Interviewer: The target is a BON domain-containing protein from Flavihumibacter solisilvae, possibly just one domain of it.

Target sequence: MGLIVALSACKPKDADIEKSIAGAISAYPGVSVTVNDGTATLTGEVADESTRSAVETAAKSVKGVKSVNNQLTVPPPPPPPVTINPDATLQQSVSTIITDMKLSKVNAAVSDGVITLTGEIKKAELPGLIQKLNEIKPKKIENKLVIK

Starting binder: SSREFQEFVNRMYNFAGGRKEAFRLATQLLEADGDYARQLEVVEKMEKLVAGYPEMARKVRRFKRYVLRKLAQ

Predicted structure:
Amino acid sequence: MGLIVALSACKPKDADIEKSIAGAISAYPGVSVTVNDGTATLTGEVADESTRSAVETAAKSVKGVKSVNNQLTVPPPPPPPVTINPDATLQQSVSTIITDMKLSKVNAAVSDGVITLTGEIKKAELPGLIQKLNEIKPKKIENKLVIK
Amino acid sequence: SSREFQEFVNRMYNFAGGRKEAFRLATQLLEADGDYARQLEVVEKMEKLVAGYPEMARKVRRFKRYVLRKLAQ
Repeated sequence: MGLIVALSACKPKDADIEKSIAGAISAYPGVSVTVNDGTATLTGEVADESTRSAVETAAKSVKGVKSVNNQLTVPPPPPPPVTINPDATLQQSVSTIITDMKLSKVNAAVSDGVITLTGEIKKAELPGLIQKLNEIKPKKIENKLVIK
Repeated sequence: SSREFQEFVNRMYNFAGGRKEAFRLATQLLEADGDYARQLEVVEKMEKLVAGYPEMARKVRRFKRYVLRKLAQ
């Protein structure tokens, strides 16, 4: 904007309206306003949609404001706290390993950090499966596979 | 391979977990399927490995007796 009102197309009345809006929204940190020909443009970041609406309403209530162009942004909500279910995470890793190795006759169940293997496996495949499963650090592997 | 052999191989892998030497011996035992003399050599190494684990040591001794019976046949 510099020193030149004409660059922004601001009129002297717009500057008065801008000061009034700044006062009305002073409770909301991080919010900026500019006024051009009675249109108040709100910029910045606010915590939530409720605050975004409150700032707009406050700006609309100021004398001389013809309209409000609300350009305020709301950051995405923080992700919910991760509920770490260790068995679900372990089950996903086990299922991925079994699928990647194409072991269609192997079944795995996970409970309390223990992997229980049932079904059938070829002799040549068993050491590799056990090695990969140990790498994801289960509490224990209960191998009940039938070796073919 | 026999049920006794498969169950013991699986039990040894269960014991191994992250124990690299136990994993190696379990794999050597698996590769010795049908070869009781080779199985006995591996089991004797397993006995040394599991000496500090009384429950596993009992299971290894039981399997050794099984292998010795098969060698005597």

What is the site like?

Designer: It spans a target helix, including K123, L126, P127, I130 and N134, the loop residue K137, and an extended stretch from I141 to I147. The binder's first helix lies along that stretch and reaches the target helix, which its second helix also covers. All structures and effects here are computational: a predicted interface, not an assay, decides each outcome.

Interviewer: In the first trial, is T27S/K59R predicted to enhance binding?

Designer: No, to reduce it. T27, on the binder's second helix, rests against the target's P127, while serine, lacking the methyl group, only grazes it. Position 59 makes no lasting contact either way, so lost packing is the likelier cause.

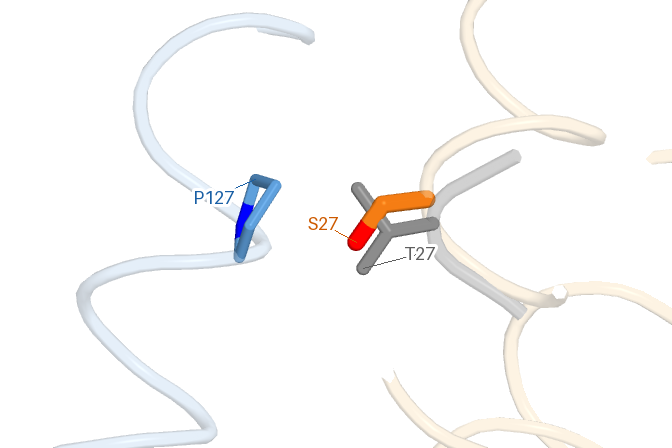
T27S beside the target's P127, with the old side chain gray, the new one orange and target residues blue. Dashes in these pictures mark polar contacts in a single prediction; the text goes by what most predictions agree on, which may be fewer bonds.

Interviewer: Is the binder improved by N10Q?

Designer: It appears not; predicted binding worsens. N10, on the first helix, hydrogen bonds to the target's N143 and the backbone of L145. Glutamine keeps the backbone bond and touches K144 but loses the bond to N143, perhaps because it reaches too far.

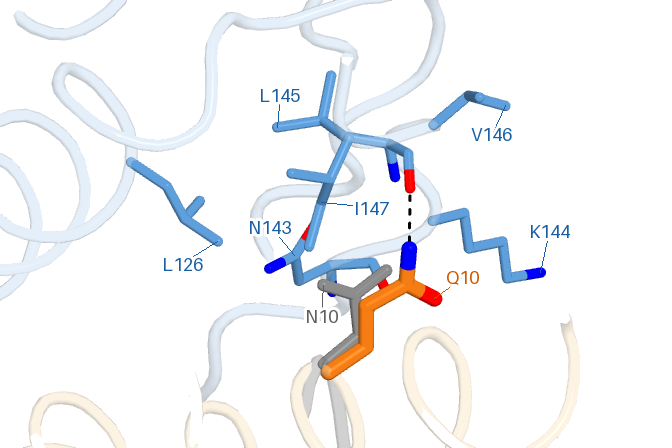
N10Q with target residues N143, K144 and L145.

Interviewer: How does Y13N/F23K look for binding?

Designer: Very poor; modelled binding deteriorates sharply. The binder's Y13 covers the target's L126 and I130, and F23 covers P127, I130 and Q131. The variant has no reliable placement, but swapping both rings for polar side chains probably strips the cover from this largely hydrophobic patch.

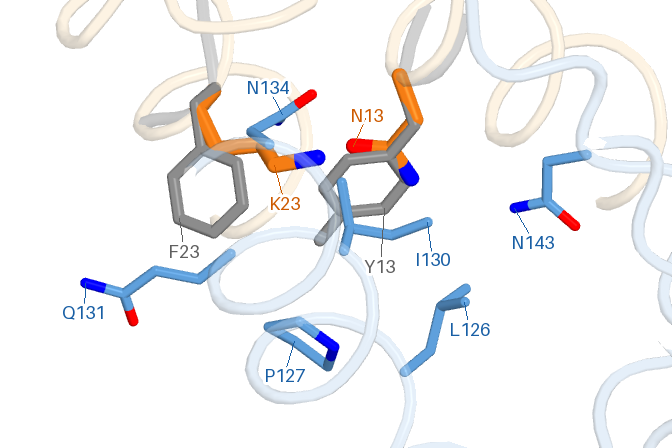
Y13N/F23K laid onto the earlier pose, near target L126, P127, I130 and Q131.

Interviewer: Does G18E/E31F lose affinity?

Designer: No, it gains predicted affinity and becomes the baseline. Neither original residue holds a steady contact. Now E18, in the loop after the binder's first helix, forms a salt bridge with the target's K137, and F31, on the second helix, lies against the target's K123. Either could contribute.

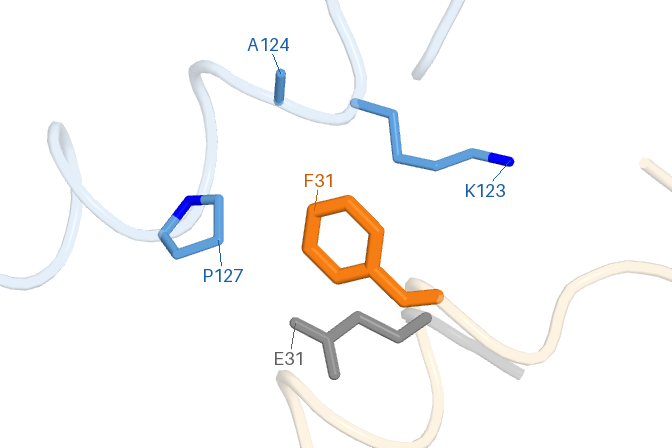
E31F with target K123, A124 and P127.

Interviewer: Does Q6R/N10H enhance binding?

Designer: No, computed binding falls. On the first helix, arginine still touches the target's I147 but loses Q6's hydrogen bond to its backbone. Histidine keeps the bonds N10 makes, yet the binder's V9 leaves I147 and N14 loses its hold on the target's N143. The bulkier pair may unsettle the helix's fit.

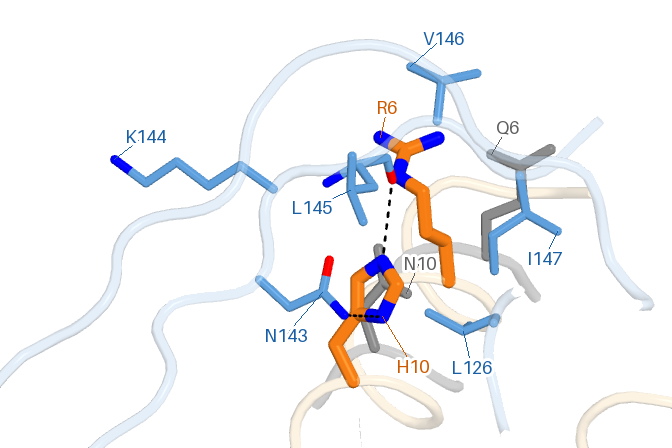
Q6R/N10H along the target's N143 to I147.

Interviewer: Is the binder improved by N14D/F23W?

Designer: It appears so in the prediction, making this the new baseline. D14 keeps asparagine's contacts with the target's E142 and N143. Tryptophan covers the same patch as phenylalanine and adds a hydrogen bond to the backbone of P127. The binder's R11 also gains a bond to the backbone of N143. This trial alone cannot divide the credit.

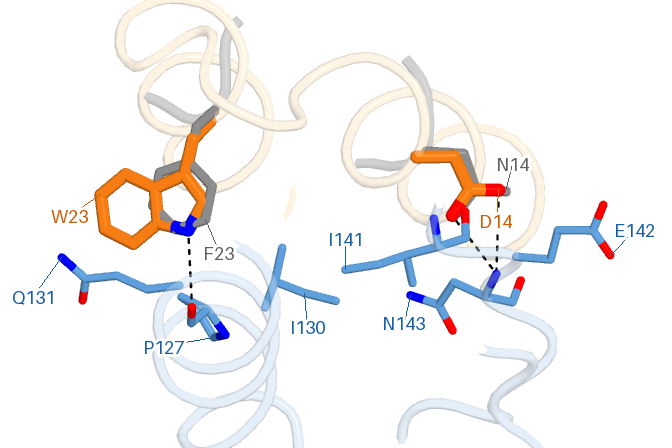
N14D/F23W with target P127, I130, Q131, E142 and N143.

Interviewer: How does Q6E look?

Designer: Very poor; expected binding drops steeply, and no dependable pose emerges. Q6 hydrogen bonds to the backbone of the target's I147. Glutamate is similar in shape but charged and unable to donate a hydrogen bond, which may be what that backbone needs.

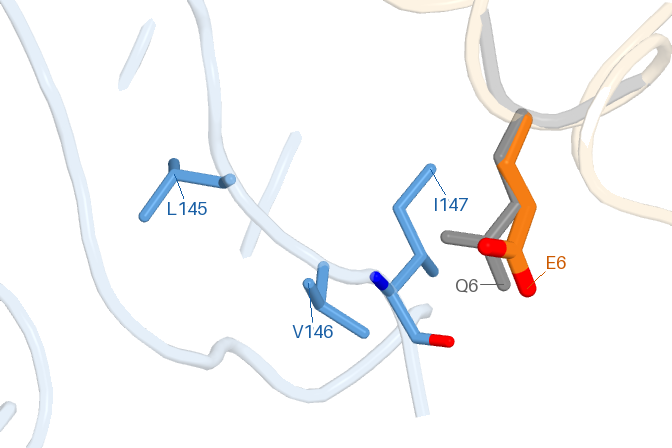
Q6E laid onto the earlier pose, beside target L145, V146 and I147.

Interviewer: Does F8V lose affinity?

Designer: No, predicted affinity rises, and V8 joins the baseline. Neither residue at this first-helix position steadily touches the target. The binder's F31 gains contact with the target's A124, so the helices may settle differently, but the contacts offer no direct explanation.

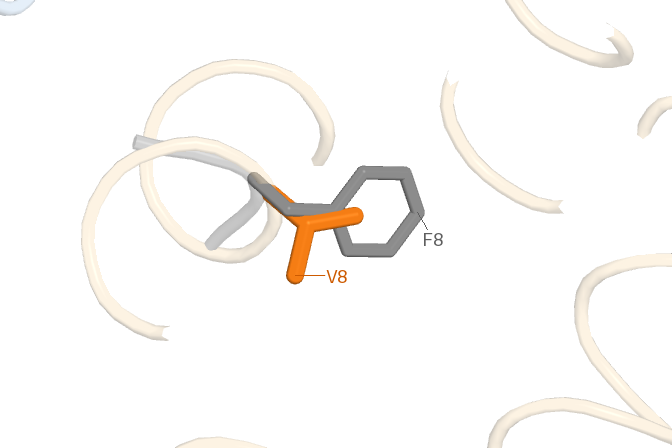
F8V, with no target residue close enough to draw.

Interviewer: Does R11L/F31M enhance binding?

Designer: No, modelled binding is greatly reduced. Leucine cannot make R11's hydrogen bond to the target's N143 backbone and has no stable contact. Methionine keeps F31's contact with K123 but loses A124. With both changed, the blame is uncertain.

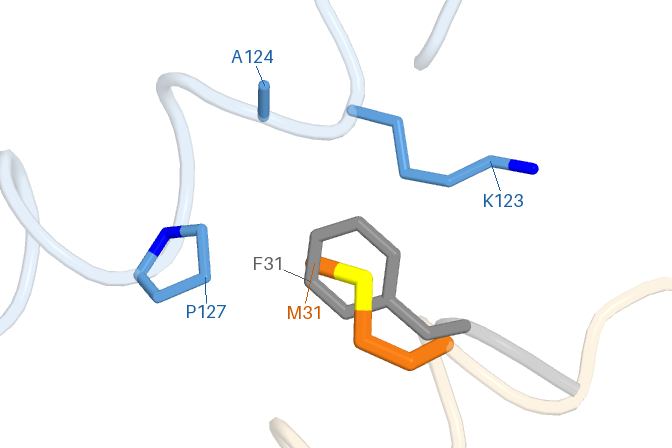
F31M with target K123, A124 and P127.

Interviewer: Is the binder improved by N10M/G17N?

Designer: It appears not; computed binding worsens. Methionine nestles among the target's L126, N143, L145 and I147 but gives up N10's hydrogen bonds. Loop position 17 keeps its backbone bond to N134, while the binder's L30 loses I147 and F31 loses A124. Hydrophobic contact at position 10 seems a poor trade, though G17N may also matter.

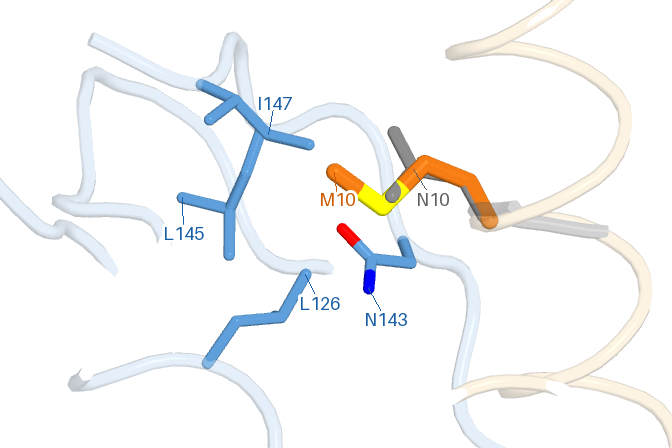
N10M among target L126, N143, L145 and I147.

Interviewer: How does the reversal W23F look?

Designer: Unremarkable, with predicted binding about unchanged, so W23 stays. Phenylalanine loses the hydrogen bond to the target's P127 but still covers P127, I130 and Q131, and the binder's E18 adds packing against K137. The ring seems to matter more than the bond, hinting that N14D contributes to the earlier gain.

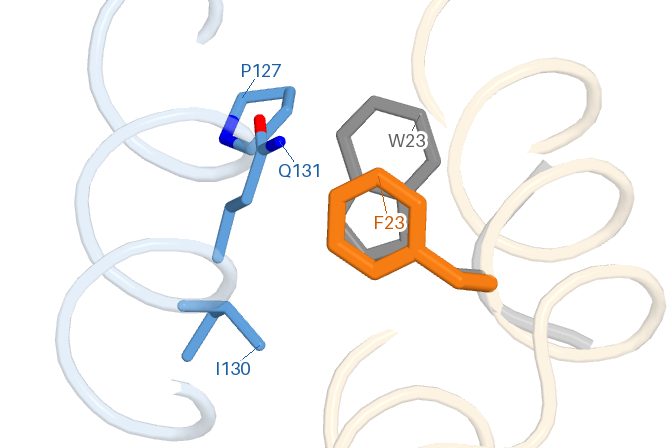
W23F against target P127, I130 and Q131.

Interviewer: Does E18D/F31V lose affinity?

Designer: Yes, much of the predicted affinity is lost, and the variant cannot be placed with confidence. Aspartate may be too short to reach the target's K137 as E18 does, and valine offers less surface to K123 and A124 than F31. Both explanations are inferences.

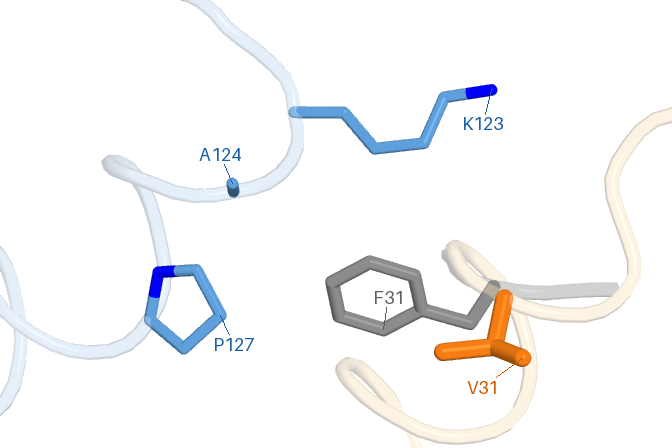
F31V laid onto the earlier pose, near target K123, A124 and P127.

Interviewer: Does R11H/E18F enhance binding?

Designer: No, it greatly reduces computed binding. Neither new residue holds on to the target, so R11's bond to N143 and E18's salt bridge with K137 both vanish. The binder's G17 also loses its backbone bond to the target's N134.

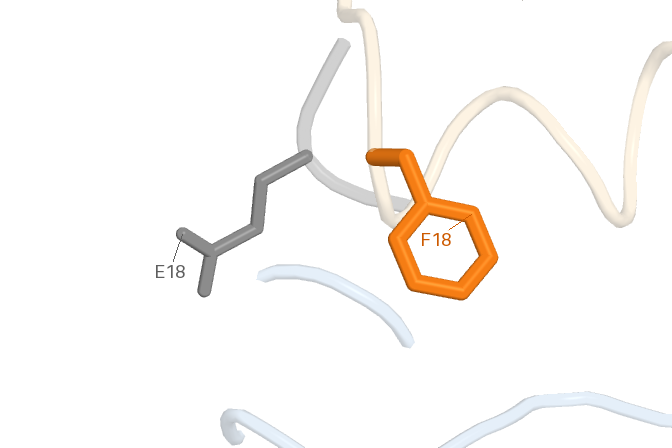
E18F with the old binder laid onto the new pose and no target residue close enough to draw.

Interviewer: Is the binder improved by F31K?

Designer: It appears not; the prediction barely changes, and F31 stays. Lysine gives up the contacts with the target's K123 and A124, while the binder's D33 adds packing against K123. The ring thus looks dispensable, which points toward positions 11 and 18 in the losses from R11L/F31M and E18D/F31V.

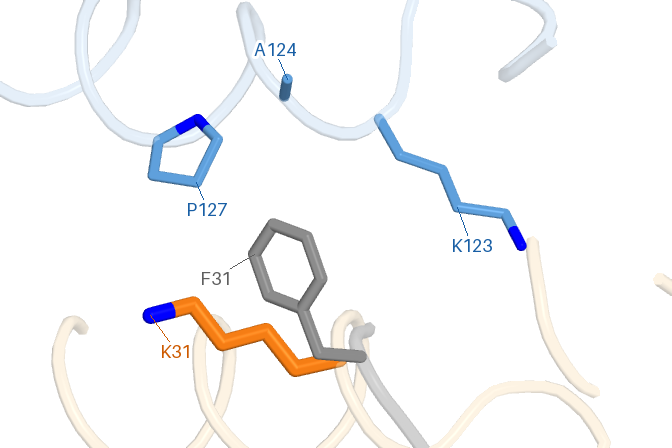
F31K near target K123, A124 and P127.

Interviewer: How does Q6N/L30S look?

Designer: Very poor; modelled binding deteriorates badly, with no trustworthy pose. L30, on the second helix, fits among the target's K123, L126, P127 and I147, and small, polar serine would probably leave a gap. Asparagine may also fall short of the I147 backbone that Q6 reaches.

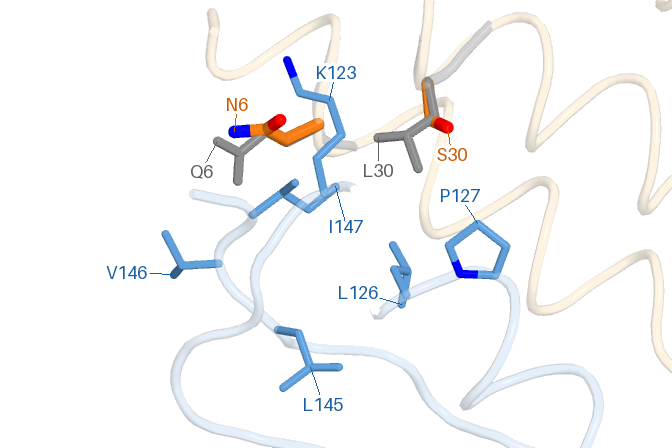
Q6N/L30S laid onto the earlier pose, with target K123, L126, P127 and I147.

Interviewer: Does L30Y/F31Y lose affinity?

Designer: Yes, predicted affinity falls heavily, and the pose is again uncertain. Tyrosine may be too bulky for L30's niche between the target's helix and I147. Since position 31, beside K123 and A124, tolerates lysine, position 30 is the stronger suspect, though it is not isolated.

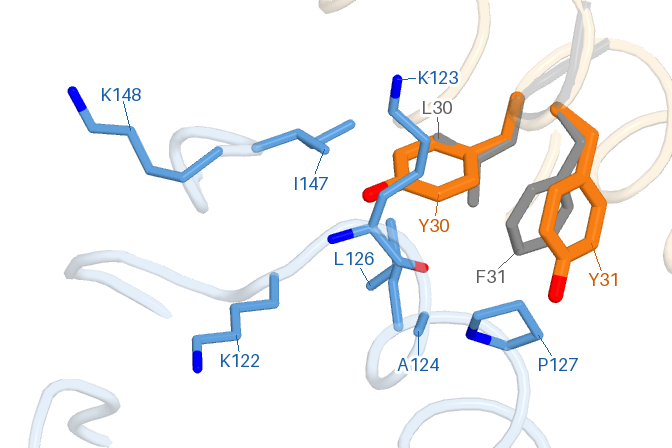
L30Y/F31Y laid onto the earlier pose, with target K123, A124, L126, P127 and I147.

Interviewer: Does E18F alone enhance binding?

Designer: No, expected binding is reduced. Phenylalanine loses the salt bridge to the target's K137 and only brushes P77, and the binder's G17 again loses N134. Glutamate appears to anchor this loop. The drop is smaller than with R11H/E18F, suggesting that R11 matters too.

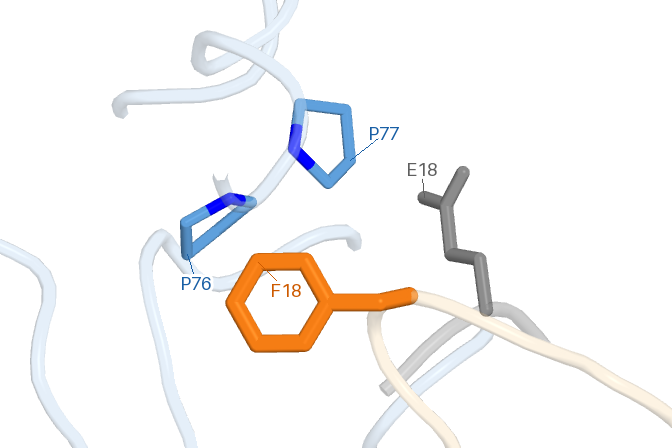
E18F with the old binder laid onto the new pose, near target P76 and P77.

Interviewer: Which design comes out best overall?

Designer: The one carrying F8V/N14D/G18E/F23W/E31F, predicted to bind far better than the start, with a confidently modelled interface.

Final binder: SSREFQEVVNRMYDFAGERKEAWRLATQLLFADGDYARQLEVVEKMEKLVAGYPEMARKVRRFKRYVLRKLAQ

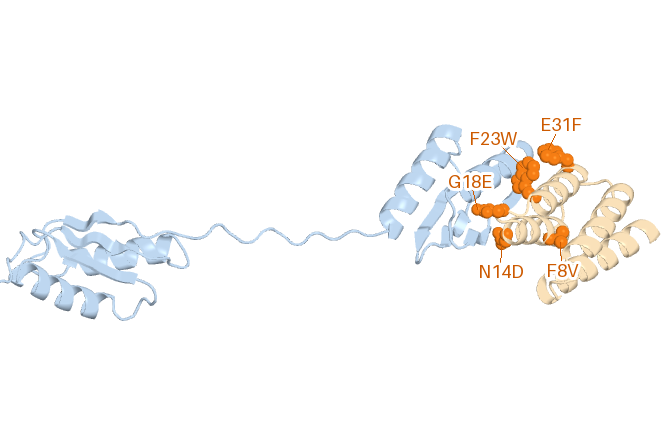
The final complex, with the target pale blue, the binder pale orange and side chains that differ from the start as orange spheres.

Interviewer: What does this target want from a binder?

Designer: The predictions favor well-fitted polar side chains along the target's extended stretch: the binder's Q6 at the I147 backbone, N10 at N143 and L145, and R11 and D14 at N143. In the binder's loop, they favor glutamate at 18 for K137, with G17's backbone meeting N134.

Against the target's helix, they favor aromatic rings at binder positions 13 and 23, threonine at 27 and leucine at 30, though that evidence comes mostly from paired replacements. Phenylalanine serves about as well as tryptophan at 23, and lysine as well as phenylalanine at 31. The binder's D33 pairs with K123 but is never varied, and valine beats phenylalanine at 8, away from the interface.

They argue against glutamate at 6, larger residues at 10 and losing the salt bridge at 18. More tentatively, they disfavor removing arginine at 11, making 13 and 23 polar, or putting anything much smaller or larger than leucine at 30.